Q: The target is a polymerase beta nucleotidyltransferase domain-containing protein: MIEEKDLQAIRAIARKYQVSRVLLFGSSLSASCDSRDIDLAVEGLADADYFAFYGDLMRSLSKPVDVVDLSRASKFVEMIEREGIRLDA

The starting antibody Fv, numbered sequentially along each chain, is: VH: EVQLVQSGAEVKKPGSSVKVSCKASGYTFTDYFMHWVRQAPGQGLEWIGEIAPDTDVTKYNQKFKDRATLTVDKSTSTAYMELSSLRSEDTAVYYCAREAGYRGSIGLDVWGQGTLVTVSS VL: DIQMTQSPSSVSASVGDRVTITCKASQSINDNLAWYQQKPGKSPKLLIYKVGNLESGVPSRFSDSGSGTDFTLTISSLQPEDFATYFCQQALTLPLTFGGGTKVEIK

A: Every structure and outcome here comes from computational prediction, not from an assay.

Q: What does H:V57S do?

A: H:Val57 rests against target Ser60 and Leu61. Serine is predicted to impair binding severely, leaving no reliable pose. The loss of valine's nonpolar contact is a likely cause.

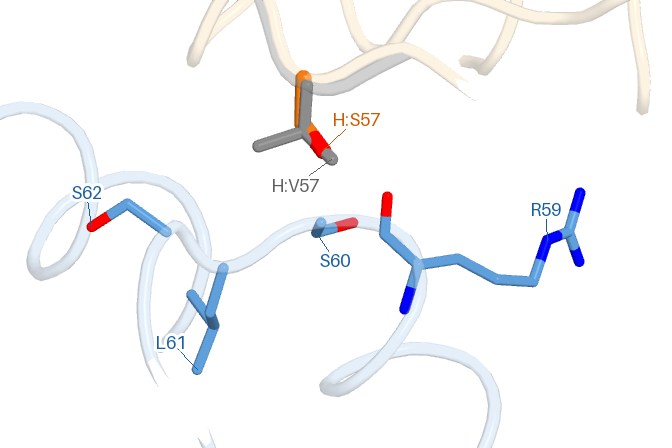
H:V57S overlaid on the earlier pose near target Ser60 and Leu61, with the old side chain gray, the new orange and target residues blue. In every panel, a dashed line is a polar contact in that particular model; some don't hold up in repeat predictions, and the text doesn't count them.

Q: And H:G101N + H:R103P + L:D31N?

A: H:Gly101 grazes target Lys16. H:Arg103 hydrogen-bonds to the target's Lys16 backbone and Gln18, lies against Tyr17 and pairs with Asp49. L:Asp31 makes no consistent contact.

This mutant is predicted to improve binding and becomes the incumbent. H:Asn101 meets target Lys16, and H:Pro103 meets both Lys16 and Tyr17. H:Glu99 gains a salt bridge to target Lys16 and the H:Gly104 backbone a hydrogen bond to Tyr17, while H:Asp54 eases off target Ala9. Proline may shape the loop favorably, but no single mutation can take the credit.

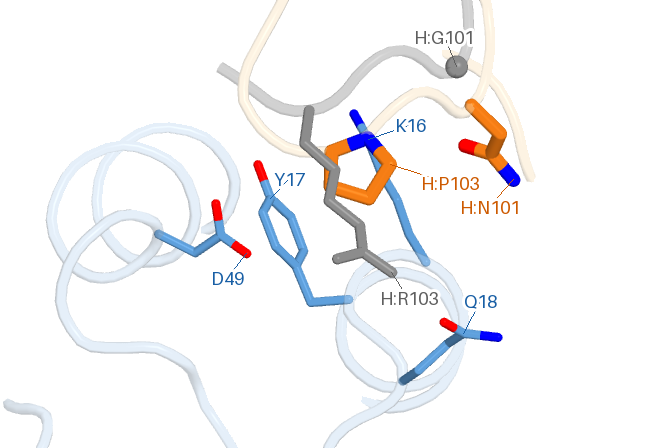
H:G101N + H:R103P beside target Lys16, Tyr17, Gln18 and Asp49.

Q: What about H:T55K?

A: H:Thr55 touches target Lys5 and Ser60 and hydrogen-bonds to the Ser60 backbone. Predicted binding is badly impaired, and the pose becomes uncertain. Lysine probably forfeits that bond while bringing positive charge near target Lys5.

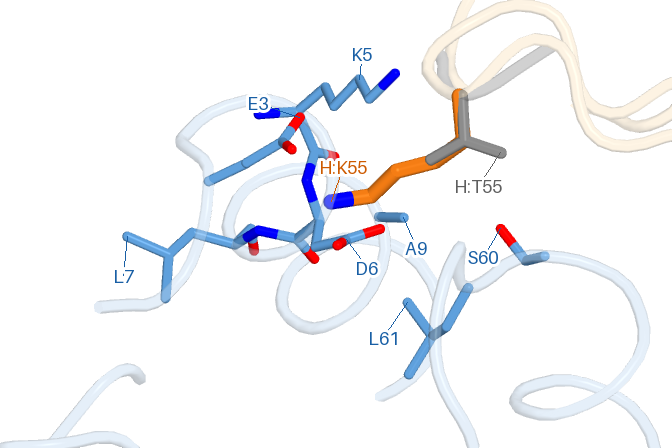
H:T55K overlaid on the earlier pose near target Lys5 and Ser60.

Q: How does H:A52H fare?

A: H:Ala52 sits against target Ser60. Predicted binding is essentially unchanged, so alanine stays. Histidine keeps the same contact, suggesting that extra bulk fits but adds little.

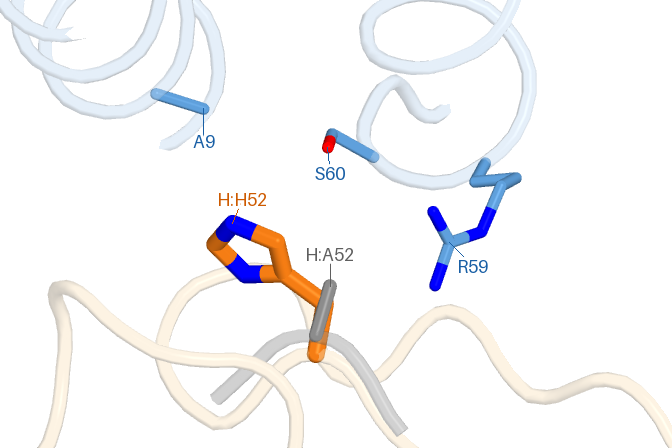
H:A52H beside target Ala9, Arg59 and Ser60.

Q: What of H:F33Y + H:D54E + H:T55L?

A: H:Phe33 covers target Asp56, Arg59 and Ser60, and H:Asp54 brushes target Lys5, Gln8 and Ala9. H:Thr55 holds target Lys5 and Ser60 as before. Together the mutations are predicted to impair binding greatly. No dependable pose emerges; losing threonine's hydrogen bond may contribute, but the effects cannot be separated.

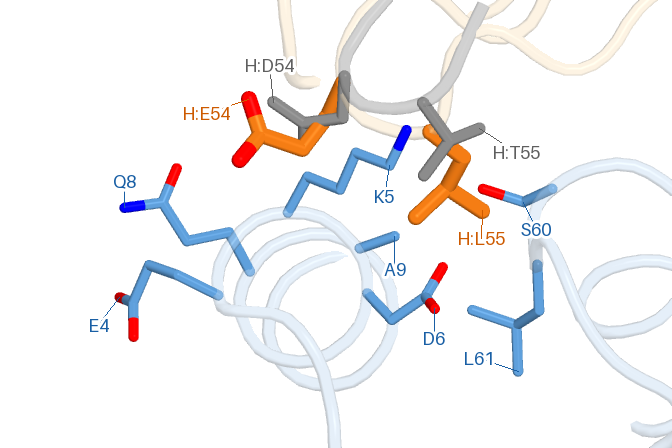
H:D54E + H:T55L overlaid on the earlier pose near target Lys5, Gln8, Ala9 and Ser60.

Q: And H:N101W?

A: H:Asn101 leans on target Lys16. Tryptophan is predicted to impair binding sharply, with no trustworthy placement of the antibody. Its rings may be too large for this spot.

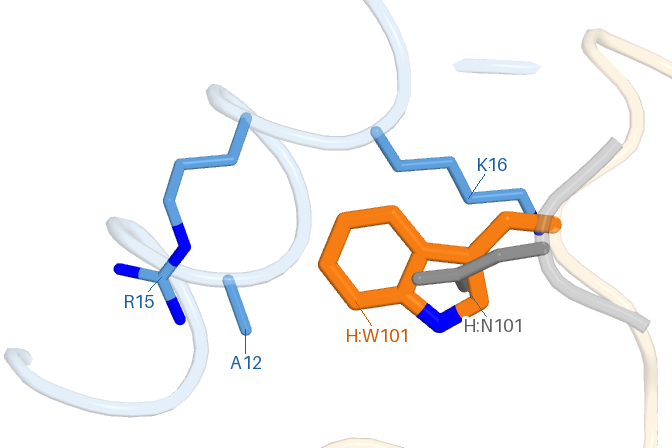
H:N101W overlaid on the earlier pose near target Ala12, Arg15 and Lys16.

Q: What happens with H:E50D?

A: H:Glu50 forms a salt bridge with target Arg59. The mutation is predicted to impair binding heavily. The bridge survives, but target Arg59 loses contact with H:Ile106 and meets H:Lys59. Perhaps the shorter acid draws the arginine into a poorer position.

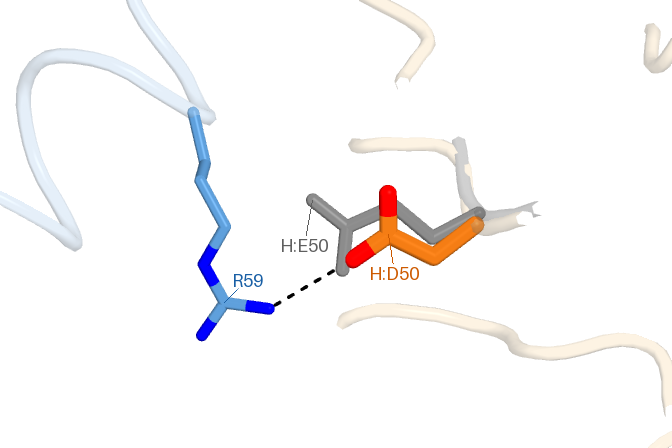
H:E50D beside target Arg59.

Q: And with H:I106L?

A: H:Ile106 presses on target Arg59. Leucine is predicted to improve binding and joins the incumbent. It only skims that arginine in this model, so the contacts do not explain the gain.

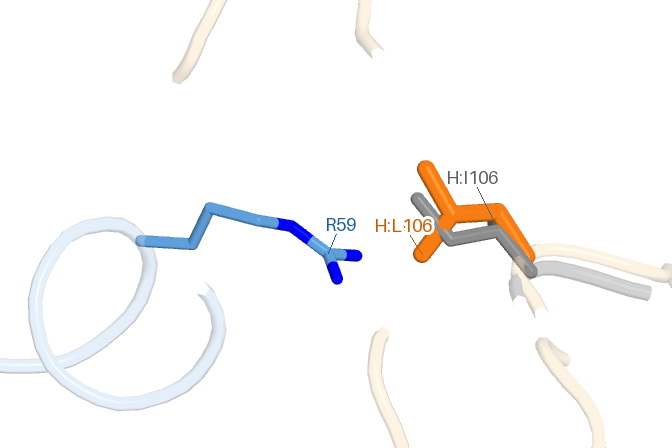
H:I106L beside target Arg59.

Q: What does H:P103T do?

A: H:Pro103 lies against target Lys16 and Tyr17. With threonine, predicted binding is greatly impaired. The new residue has no stable contact, and the bonds from H:Glu99 to target Lys16 and from H:Gly104 to target Tyr17 vanish. Proline's rigid ring may be what positions these neighbors.

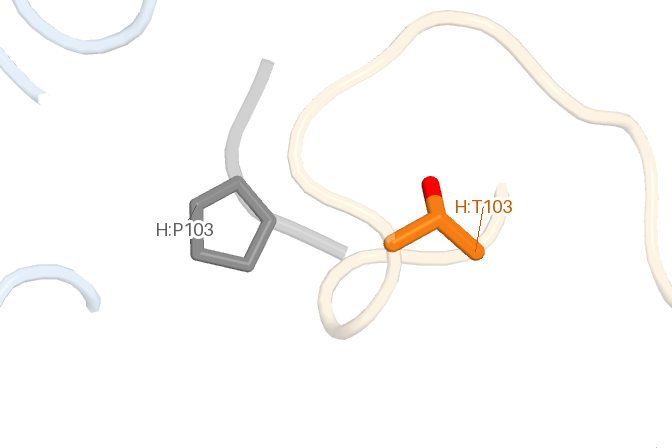
H:P103T, with the earlier binder overlaid on the new pose.

Q: How about H:P103A?

A: It replaces the same proline, against target Lys16 and Tyr17. Alanine is also predicted to impair binding severely. Of those two contacts it keeps only Tyr17, so a small nonpolar side chain apparently cannot stand in for the ring.

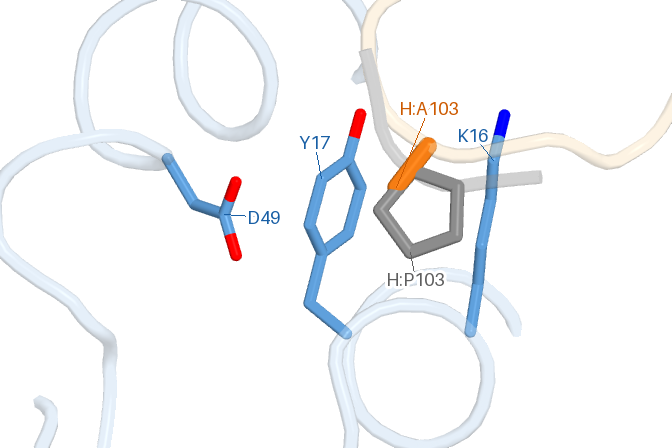
H:P103A beside target Lys16, Tyr17 and Asp49.

Q: And H:D54V?

A: H:Asp54 has only glancing contact with target Lys5, Gln8 and Ala9. The prediction is improved binding, making this mutant the incumbent. Valine settles against target Gln8 and Ala9. This stretch of helix likely suits a compact nonpolar group better than a charge with no firm partner.

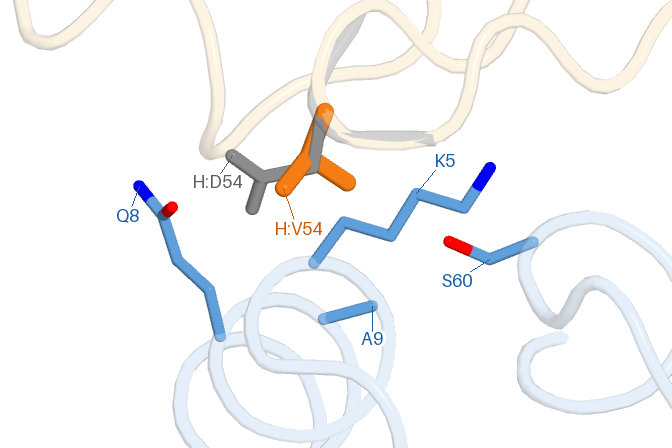
H:D54V beside target Lys5, Gln8 and Ala9.

Q: What about H:V54D + H:N101G + H:L106I?

A: H:Val54 touches target Gln8 and Ala9, H:Asn101 touches target Lys16, and H:Leu106 now sits against target Arg59. Restoring the three starting residues is predicted to impair binding greatly. Aspartate keeps only target Ala9 and glycine scarcely reaches Lys16, while isoleucine still meets Arg59. This agrees with the earlier gains at H:54 and H:106, but leaves the share of H:101 unknown.

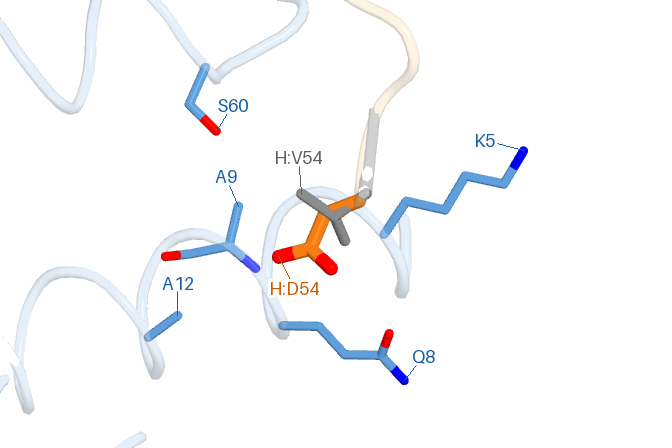
H:V54D beside target Gln8 and Ala9.

Q: How does H:F33G fare?

A: H:Phe33 spans target Asp56, Arg59 and Ser60. Removing its ring is predicted to impair binding. Glycine makes no lasting contact, and H:Leu106 loses target Arg59 too, suggesting that the ring helps hold the arginine in place.

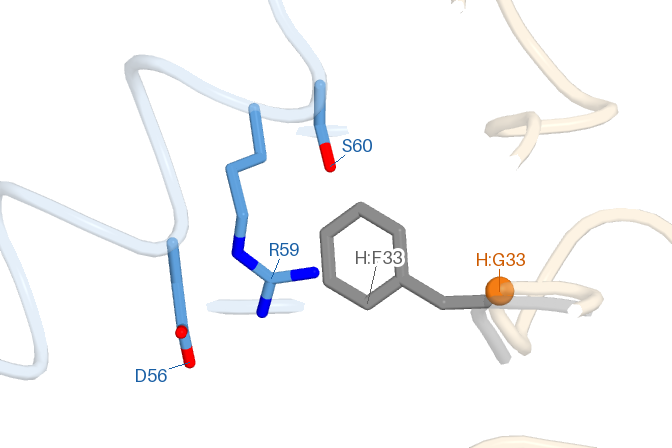
H:F33G beside target Asp56, Arg59 and Ser60.

Q: And H:S105E?

A: H:Ser105 just brushes target Lys16. Predicted binding stays about level, and the incumbent keeps serine. Glutamate finds no steady partner, and H:Phe33 loses contact with target Asp56. The position seems peripheral.

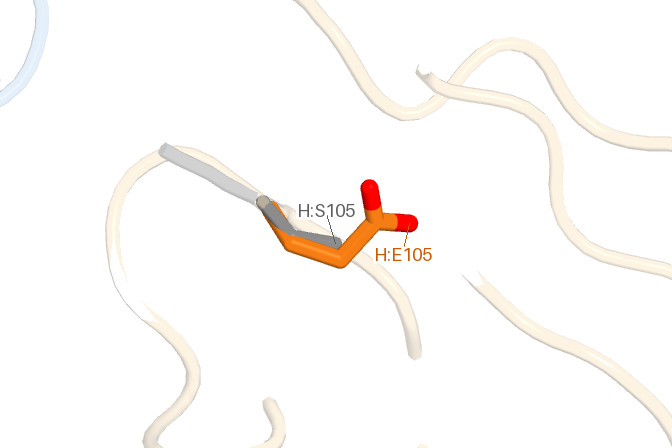
H:S105E, with no target residue near enough to draw.

Q: What does H:P103L do?

A: In the incumbent, H:Pro103 rests on target Tyr17. Leucine is predicted to impair binding. It touches both target Lys16 and Tyr17, yet their bonds to H:Glu99 and H:Gly104 are lost. Loop shape probably matters more here than added contact.

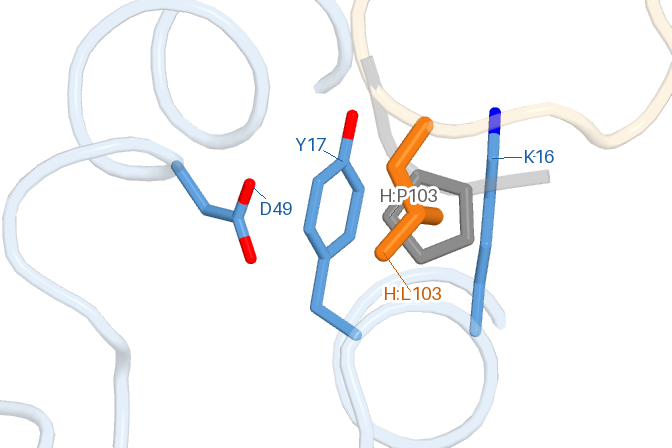
H:P103L beside target Lys16, Tyr17 and Asp49.

Q: Which design is best overall?

A: The incumbent, carrying H:D54V + H:G101N + H:R103P + H:I106L + L:D31N, is predicted to bind far better than the start, with a confidently modelled interface.

Its sequence is: VH: EVQLVQSGAEVKKPGSSVKVSCKASGYTFTDYFMHWVRQAPGQGLEWIGEIAPVTDVTKYNQKFKDRATLTVDKSTSTAYMELSSLRSEDTAVYYCAREANYPGSLGLDVWGQGTLVTVSS VL: DIQMTQSPSSVSASVGDRVTITCKASQSINNNLAWYQQKPGKSPKLLIYKVGNLESGVPSRFSDSGSGTDFTLTISSLQPEDFATYFCQQALTLPLTFGGGTKVEIK

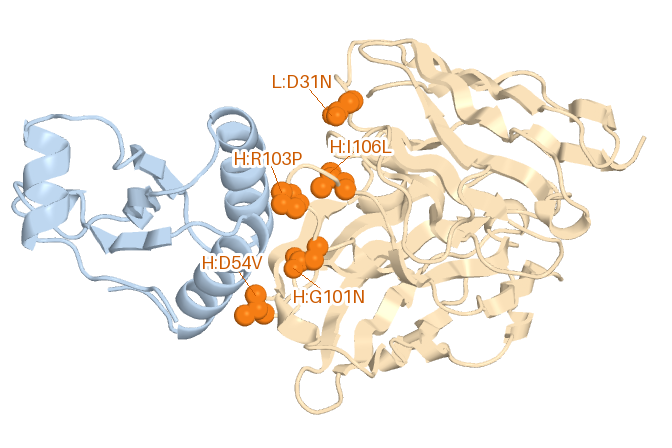
The final complex, with the target pale blue, the binder pale orange and side chains changed from the start as orange spheres.

Q: What does this target want from a binder?

A: The predictions favor an interface carried mostly by the heavy chain. Around target Arg59, they favor the reach of H:Glu50, the ring of H:Phe33 and leucine at H:106, with H:Glu99 and L:Leu94 completing the site.

Along target Lys5, Gln8, Ala9 and Ser60, they favor compact side chains: nonpolar H:Val54 and H:Val57, and hydrogen-bonding H:Thr55. Nearby, H:Thr30 bonds to target Gln8 and H:Asp31 pairs with target Arg15, though no mutant tests either.

At target Lys16 and Tyr17, they favor a loop with H:Pro103 and a modest side chain such as H:Asn101, where H:Glu99 and the H:Gly104 backbone make the polar contacts.

H:52 tolerates histidine and H:105 glutamate, without gain. The changes to avoid are shortening H:Glu50, stripping the ring from H:33, replacing H:Pro103, and placing lysine at H:55, serine at H:57 or tryptophan at H:101.